Minibinder design against a putative Se/S carrier protein

The chemical problem at this site is to cover exposed nonpolar side chains while satisfying the charges and backbone polar groups among them. The surface, built from helix, strand and loop, belongs to a putative Se/S carrier protein-like domain-containing protein from Fusobacteriaceae. All structures and binding outcomes here are computed, and none comes from an experiment.

Target sequence: MRSETFCLIAADSTHQIMKLEKLILENNIKVRIIPVPKEVTANCGLSIKFDVSDLKKIKSLIQNDNKKDDFDFCLYNVEKSRLKKQITKI

Starting binder, 67 residues: QPPIKLEDVRELYRYLKERAKKRGDKKAVRELERIHRKMEKARDSQKKRRKYFNQLIRLMDRVFYNQ

Structure prediction before any mutation:
């Protein structure tokens, strides 16, 4: 049985999501904006999807930019298959 | 899913337009402006607001992510 695993960033606003995507892309890490999954409680309709292999780089990048604690965001690990979806907060 | 706020759709539009302009993609700019005009005509409809929000996301996927 096959599954897809990826990471997700949820934030409080579309502004925050767009700023984060810009920052990550400027650092040559591939990400994409997707609609936030129904299972994630979020205040805006956008999220950022990225490959699990980039988790450490992205955490480090976001931590340096968010030193002032200006952004409220959550990281999730997502595992999907035809029969189940599991989303775990990181 | 949370309701889509009108300002969220406008902000996504501006973000995508800025990206398209920076790379000189005039075709993408024209398509974004076309979607924006339709969205503003329908700005009071939550159903159409979500429709145009999704159109912007699909354009972003096609133009910026699938290269």
């Amino acid at each position: 049985m096959r599954s897809e695993t990826f990471c997700l960033i949820a934030a409080d606003s579309t502004h925050q999501i767009m700023k984060l995507e810009k920052l990550i892309l400027e650092n040559n890490i591939k990400v994409r904006i997707i609609p936030v999954p129904k299972e994630v409680t979020a205040n805006c309709g956008l999220s950022i999807k990225f490959d699990v292999s980039d988790l450490k780089k992205i955490k480090s990048l976001i931590q340096n930019d968010n030193k002032k604690d200006d952004f409220d965001f959550c990281l999730y690990n997502v595992e999907k298959s035809r029969l189940k979806k599991q989303i775990t907060k990181i | 899913q949370p309701p889509i706020k009108l300002e969220d759709v406008r902000e996504l539009y501006r973000y995508l337009k800025e990206r398209a302009k920076k790379r000189g993609d005039k075709k993408a700019v024209r398509e974004l402006e076309r979607i924006h005009r339709k969205m503003e005509k329908a700005r009071d409809s939550q159903k159409k607001r979500r429709k145009y929000f999704n159109q912007l996301i699909r354009l972003m996927d096609r133009v910026f992510y699938n290269q």

Swaps are always in the binder. Each mutant is built on, and compared with, the working design, meaning the best so far.

1. p.Lys21Glu/p.Gln46Glu alters positions in helices 1 and 3 that have no lasting contact with the target. Predicted affinity rises, and both swaps enter the working design. Neither glutamate engages the target, so contacts do not explain the gain.

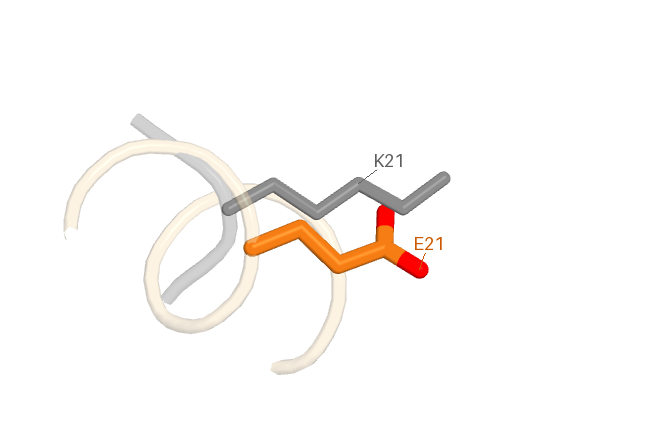
Close-up of p.Lys21Glu, old side chain gray and new orange, with no target residue (blue in other close-ups) near enough to draw. Only one of the repeated predictions is pictured each time, with dashes for its possible hydrogen bonds; the description keeps to bonds found in a majority of the models.

2. p.Glu11Ile/p.Tyr15Phe changes helix 1, where Glu11 hydrogen-bonds to target Thr14, and Tyr15 lies against target Met18 and Glu21, hydrogen-bonding to the latter. Predicted binding is weaker. Ile11 touches target Thr14 and His15, and Phe15 meets target Met18 and Ile33, but this packing apparently cannot replace the hydrogen bonds.

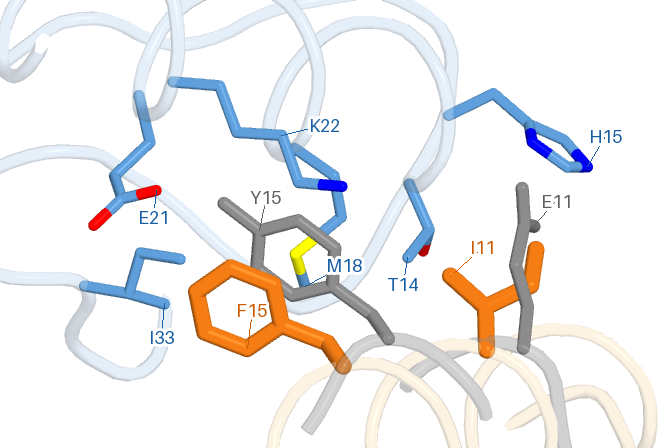
p.Glu11Ile/p.Tyr15Phe with target Thr14, His15, Met18, Glu21 and Ile33.

3. p.Pro2Val/p.Glu11Leu replaces an N-terminal loop proline resting on target Asn43 and Cys44, and the glutamate bonded to target Thr14. Predicted affinity falls. Val2 reaches target Val36, Ala42, Cys44 and Gly45, Leu11 meets target Met18, and binder Gln1 leaves target Lys38. The rearranged loop or the missing hydrogen bond may contribute.

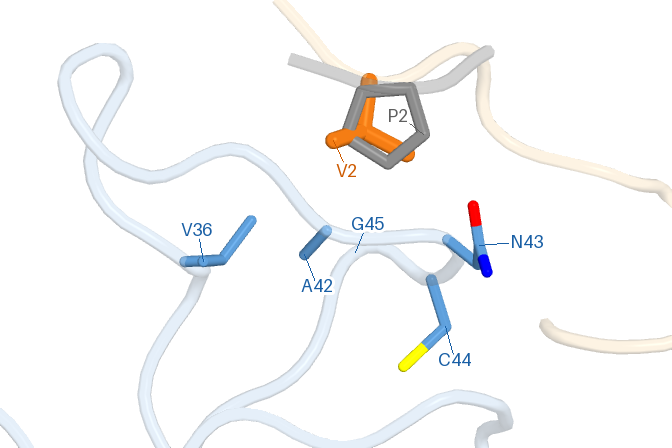
p.Pro2Val with target Val36 and Ala42 through Gly45.

4. p.Glu11Leu/p.Ile57Lys exchanges the partner of target Thr14 and a helix 3 isoleucine seated on target Pro35 and Leu46. Predicted binding is much weaker. The binder shifts, with Leu11 against target Thr14, His15 and Met18, and Lys57 against target Gly45. A charge probably suits the isoleucine's nonpolar seat poorly, though that swap is not tested alone.

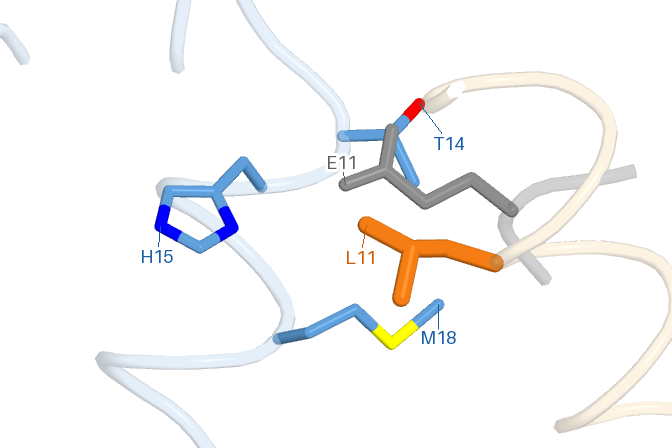
p.Glu11Leu beside target Thr14, His15 and Met18.

5. p.Glu11Leu/p.Arg19Tyr/p.Phe53Tyr/p.Met60Tyr spans two helices. In helix 1, Glu11 bonds to target Thr14 and Arg19 forms a salt bridge with target Glu21; in helix 3, Phe53 covers target Gly45 and Leu46, and Met60 touches target Ile33. Predicted affinity falls sharply. No reliable bound arrangement emerges, so the cause cannot be traced to particular contacts.

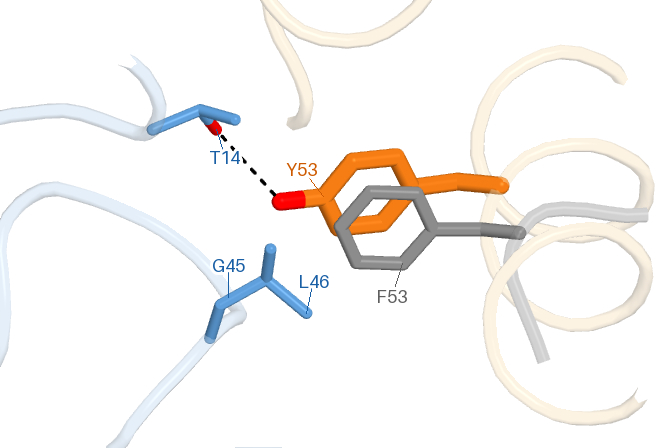
p.Phe53Tyr with target Thr14, Gly45 and Leu46.

6. p.Glu11Trp/p.Tyr15His replaces the helix 1 residues that hydrogen-bond to target Thr14 and Glu21. The result is weaker predicted binding. Trp11 spreads over target Thr14, His15 and Met18, while binder His15 touches only target Met18. Both hydrogen bonds disappear, and the large indole seemingly does not compensate.

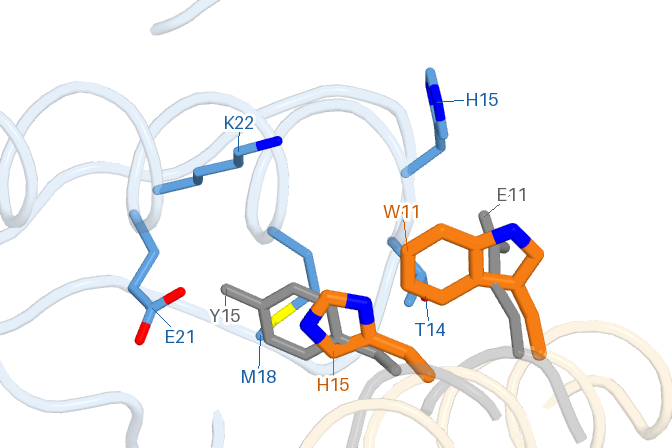
p.Glu11Trp/p.Tyr15His facing target Thr14, His15, Met18 and Glu21.

7. p.Tyr15Leu changes only the tyrosine that contacts target Met18 and Glu21. Predicted affinity falls. Leucine still touches target Met18 but has no hydroxyl to offer target Glu21, and binder Glu11 loses its hydrogen bond to target Thr14. This suggests that position 15 benefits from combining packing with a hydrogen-bond donor.

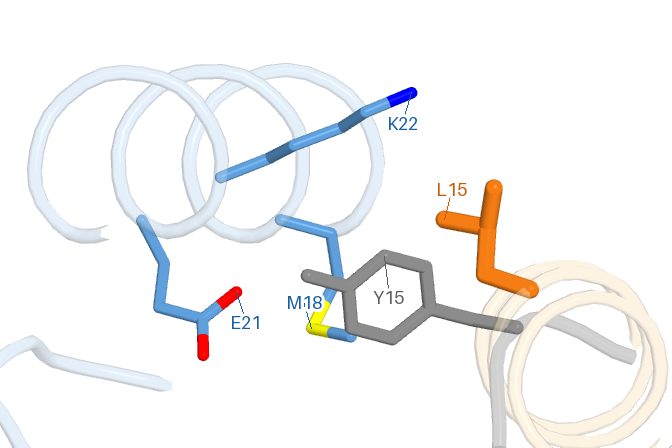
p.Tyr15Leu with target Met18, Glu21 and Lys22.

8. p.Asp8Gln/p.Arg19His alters helix 1, where Asp8 hydrogen-bonds to target Thr14 and Arg19 pairs with target Glu21. Predicted binding is far weaker. Gln8 lies against target Cys44 instead, and His19, shorter than arginine and mostly neutral, finds no steady partner. Either lost polar link could account for the drop.

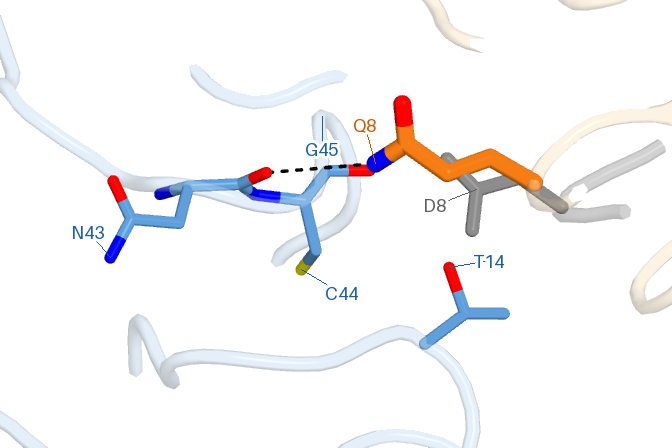
p.Asp8Gln near target Thr14, Asn43, Cys44 and Gly45.

9. p.Asp61Glu lengthens the helix 3 acid that forms a salt bridge with target Arg32. Predicted affinity falls. Glu61 keeps the charge but makes no lasting contact, so the bridge probably depends on exactly where the carboxylate sits.

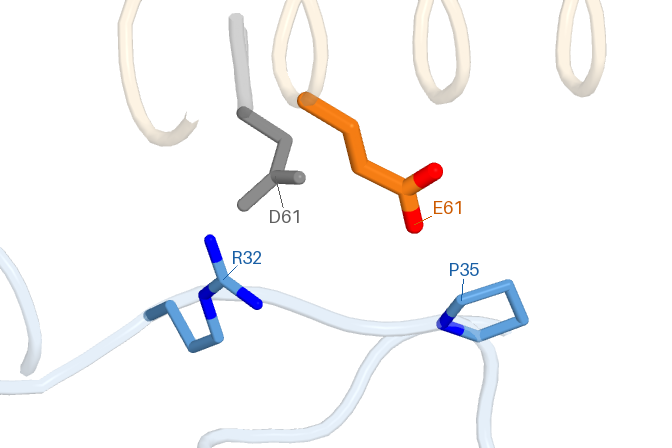
p.Asp61Glu with target Arg32 and Pro35.

10. p.Asn54Leu replaces a helix 3 amide that only grazes target Pro35. Predicted binding is stronger, and the swap joins the working design. Leu54 settles against that proline, whose nonpolar ring is likely better covered by a hydrocarbon than by an amide that prefers water.

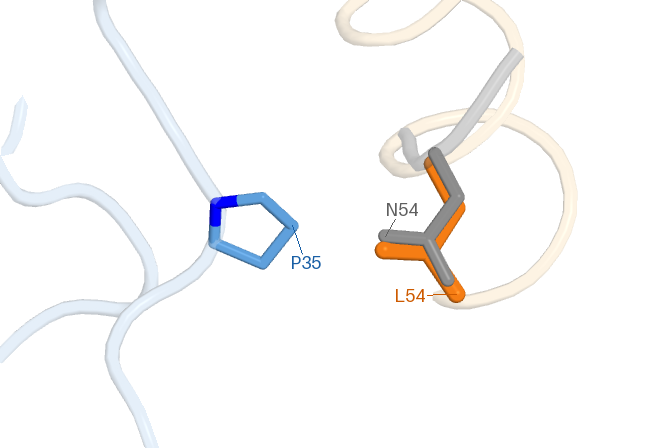
p.Asn54Leu beside target Pro35.

11. p.Lys38Arg exchanges one base for another at a helix 2 position with no steady target partner. Predicted affinity is essentially unchanged, and the working design keeps lysine. Arginine also stays clear of the target, consistent with a neutral swap.

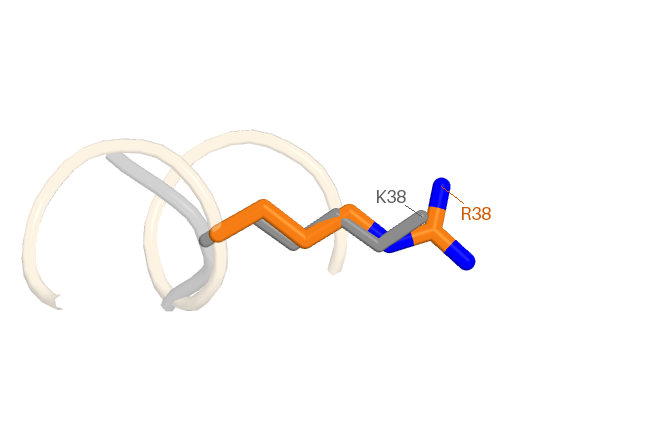
p.Lys38Arg, with no target residue close enough to draw.

12. p.Arg19Phe/p.Phe53Trp/p.Met60Arg/p.Asn66Met changes, respectively, the bridge to target Glu21, the ring on target Gly45 and Leu46, the contact with target Ile33, and a C-terminal loop residue brushing target Arg32. Predicted affinity falls steeply. The binder cannot be placed with confidence. Removing a charge pair and putting a charge by an isoleucine are plausible causes, but neither is isolated.

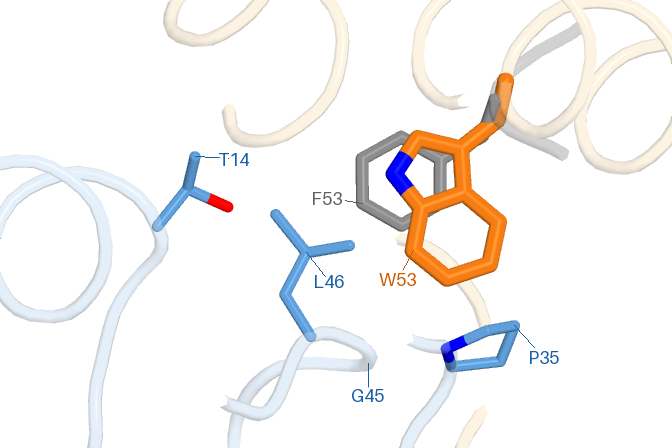
p.Phe53Trp with target Thr14, Pro35, Gly45 and Leu46.

13. p.Pro2Val/p.Glu11Leu returns, now alongside binder Leu54. Here Pro2 touches target Asn43 and Cys44, while Glu11 hydrogen-bonds to target Thr14 and His15 and contacts target Met18. Predicted binding stays about level, and the swaps are not kept. Val2 meets target Ala42 and Cys44, and Leu11 covers target Thr14, His15 and Met18. Unlike in mutant 3, binder Gln1 keeps its contact, which may help explain the difference.

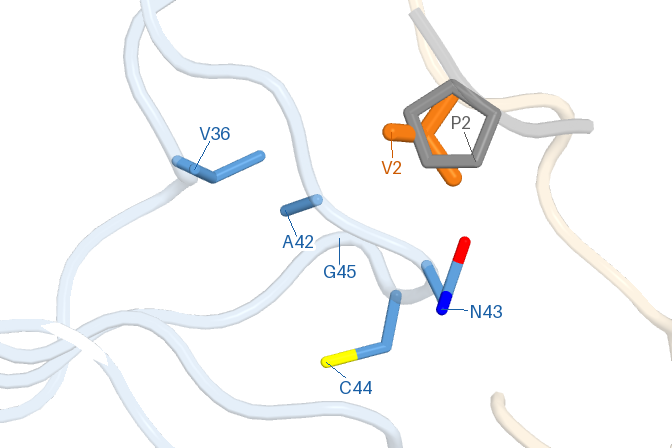
p.Pro2Val beside target Val36, Ala42, Asn43, Cys44 and Gly45.

14. p.Gln1Phe/p.Pro2Trp/p.Ile4Thr/p.Phe53Leu alters the N-terminal loop and helix 3. Gln1 touches target Lys38, Pro2 meets target Asn43 and Cys44, Ile4 skims target Gly45, and Phe53 covers target Gly45 and Leu46. Predicted binding is much weaker. Phe1 moves to target Pro35, Trp2 contacts target Val36, Cys44 and Gly45, Thr4 has no steady partner, and Leu53 retains only target Leu46. Binder Ile57 also loses that leucine, so disturbed nonpolar packing may be responsible.

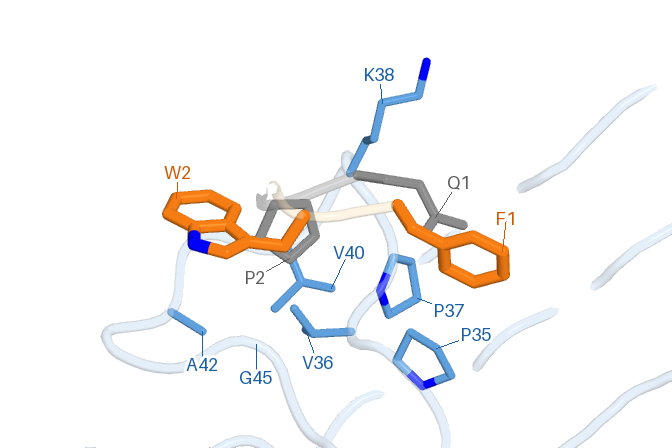
p.Gln1Phe/p.Pro2Trp, the old binder laid onto the new pose, with target residues including Pro35, Val36, Lys38 and Gly45.

15. p.Met39Phe changes a helix 2 residue with no lasting target contact. Predicted affinity holds about steady, and methionine stays. The new ring finds no target partner either, and binder Tyr15 loses a hydrogen bond to the backbone of target Met18 at no evident cost.

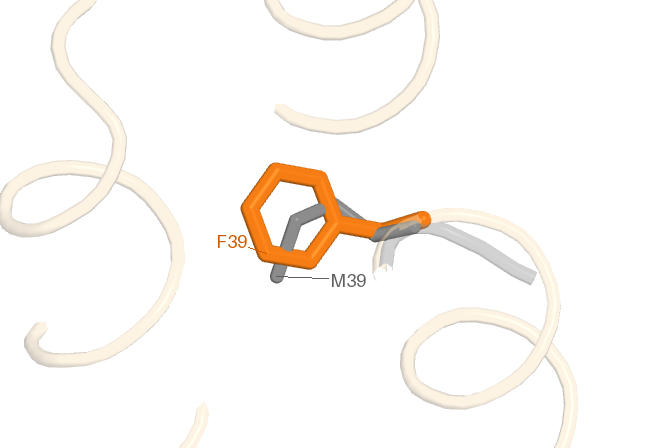
p.Met39Phe, with no target residue within drawing range.

16. p.Glu11Arg/p.Leu12Phe/p.Phe53Leu/p.Ile57Val involves helices 1 and 3. Glu11 engages target Thr14, His15 and Met18, Leu12 grazes target Met18 and Leu46, and Phe53 and Ile57 together cover target Pro35, Gly45 and Leu46. Predicted affinity falls a long way. Phe12 gains packing on target Met18, Ile33 and Leu46, but Arg11 hardly makes contact, Leu53 keeps only target Leu46, and Val57 only target Pro35. Smaller helix 3 side chains and lost hydrogen bonds may outweigh the added ring.

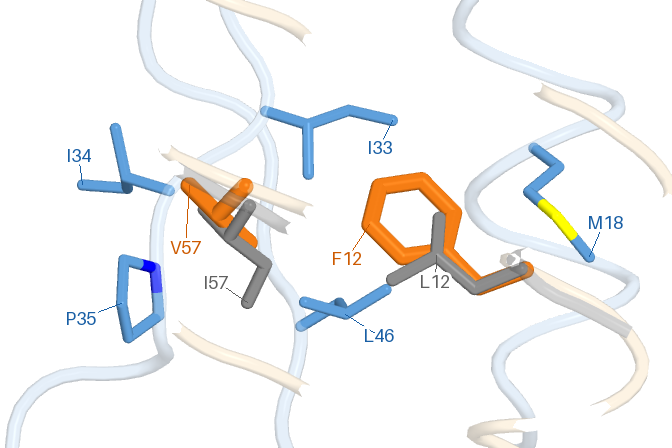
p.Leu12Phe/p.Ile57Val with target Met18, Ile33, Ile34, Pro35 and Leu46.

17. p.Pro3Val/p.Leu6Val/p.Arg23Lys/p.Arg58Ala changes residues in the N-terminal loop and helices 1 and 3, none in steady contact with the target. Predicted binding is stronger, and all four are carried forward. The new side chains also stay off the target. Binder Leu12 gains target Leu46 and binder Ile57 gains target Ile34, while binder Glu11 loses target His15 and Met18. The benefit may be indirect, and no single swap can be credited.

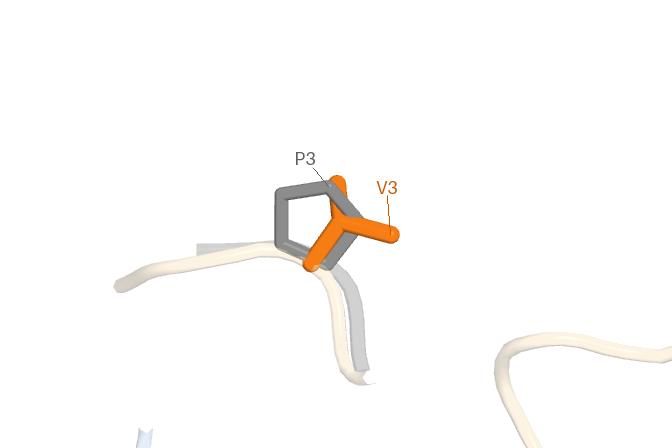
p.Pro3Val, with no target residue near enough to show.

18. p.Asp61Tyr puts an aromatic ring in place of the acid paired with target Arg32. Predicted affinity falls sharply. Tyr61 hydrogen-bonds to the backbone of target Ile33 and lies against target Ile33 and Ile34, but the salt bridge and the packing gained in mutant 17 are gone. Together with mutant 9, this suggests that the bridge is hard to replace.

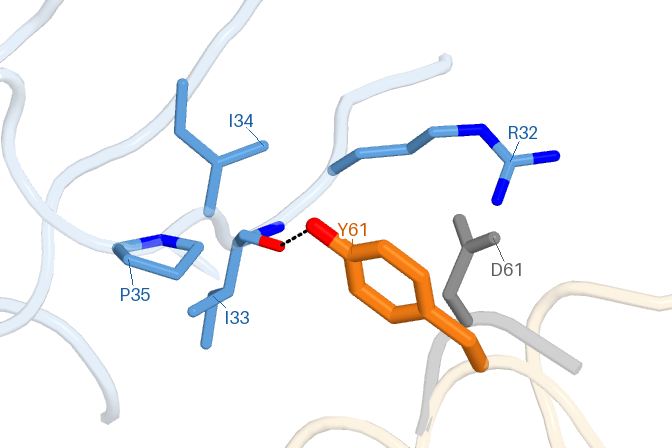
p.Asp61Tyr with target Arg32 through Pro35.

19. p.Pro2Val/p.Ile57Pro/p.Asp61Asn/p.Asn66Glu alters helix 3 and both terminal loops. Pro2 touches target Val36, Asn43 and Cys44, Ile57 covers target Ile34, Pro35 and Leu46, and Asp61 bridges to target Arg32, which binder Asn66 brushes. Predicted binding is far weaker. No dependable complex is modelled, possibly because proline disrupts the helix and asparagine cannot form the salt bridge.

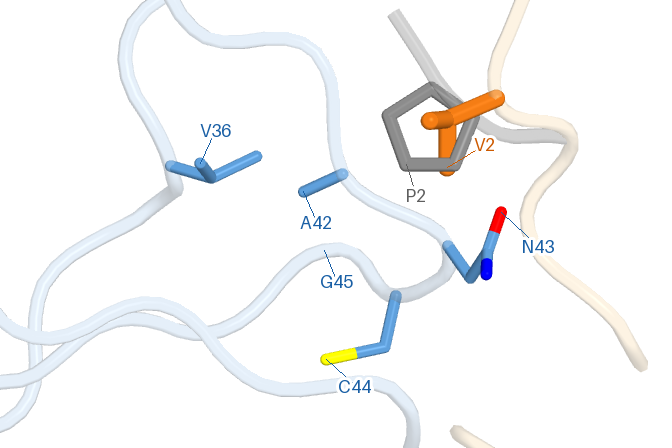
p.Pro2Val, the mutant laid onto the earlier design's pose, with target Val36 and Ala42 through Gly45.

The best design is mutant 17, whose predicted binding is far stronger than that of the starting binder and whose interface is modelled confidently. It carries p.Pro3Val/p.Leu6Val/p.Lys21Glu/p.Arg23Lys/p.Gln46Glu/p.Asn54Leu/p.Arg58Ala.

Final sequence: QPVIKVEDVRELYRYLKERAEKKGDKKAVRELERIHRKMEKARDSEKKRRKYFLQLIALMDRVFYNQ

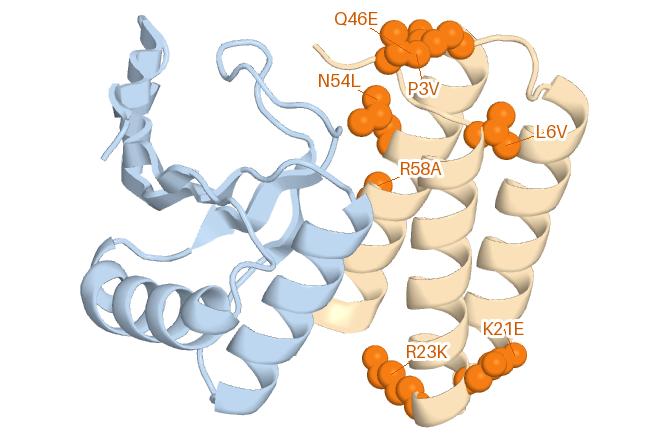
The final complex, target pale blue and binder pale orange, with side chains that differ from the start as orange spheres.

The predictions favor a binder with a nonpolar helix 3 face and well-placed polar groups around it. Binder Phe53, Leu54, Ile57 and Met60 cover target Ile33, Ile34, Pro35, Gly45 and Leu46, helped by Leu12 from helix 1. Of these, only leucine at 54 is supported by a single swap. Single swaps also favor aspartate at 61, facing target Arg32, and tyrosine at 15, which packs against target Met18 and hydrogen-bonds to target Glu21.

Combined swaps give less direct support for keeping Arg19 opposite target Glu21, and Asp8 and Glu11 near target Thr14, although valine at 2 with leucine at 11 is tolerated in one setting. Binder Tyr65 links target Glu21, Arg32 and Ile33 but is never varied. The predictions disfavor lengthening or removing the acid at 61 and giving up the tyrosine at 15. More tentatively, they disfavor shrinking the nonpolar face or putting a charge or proline into it.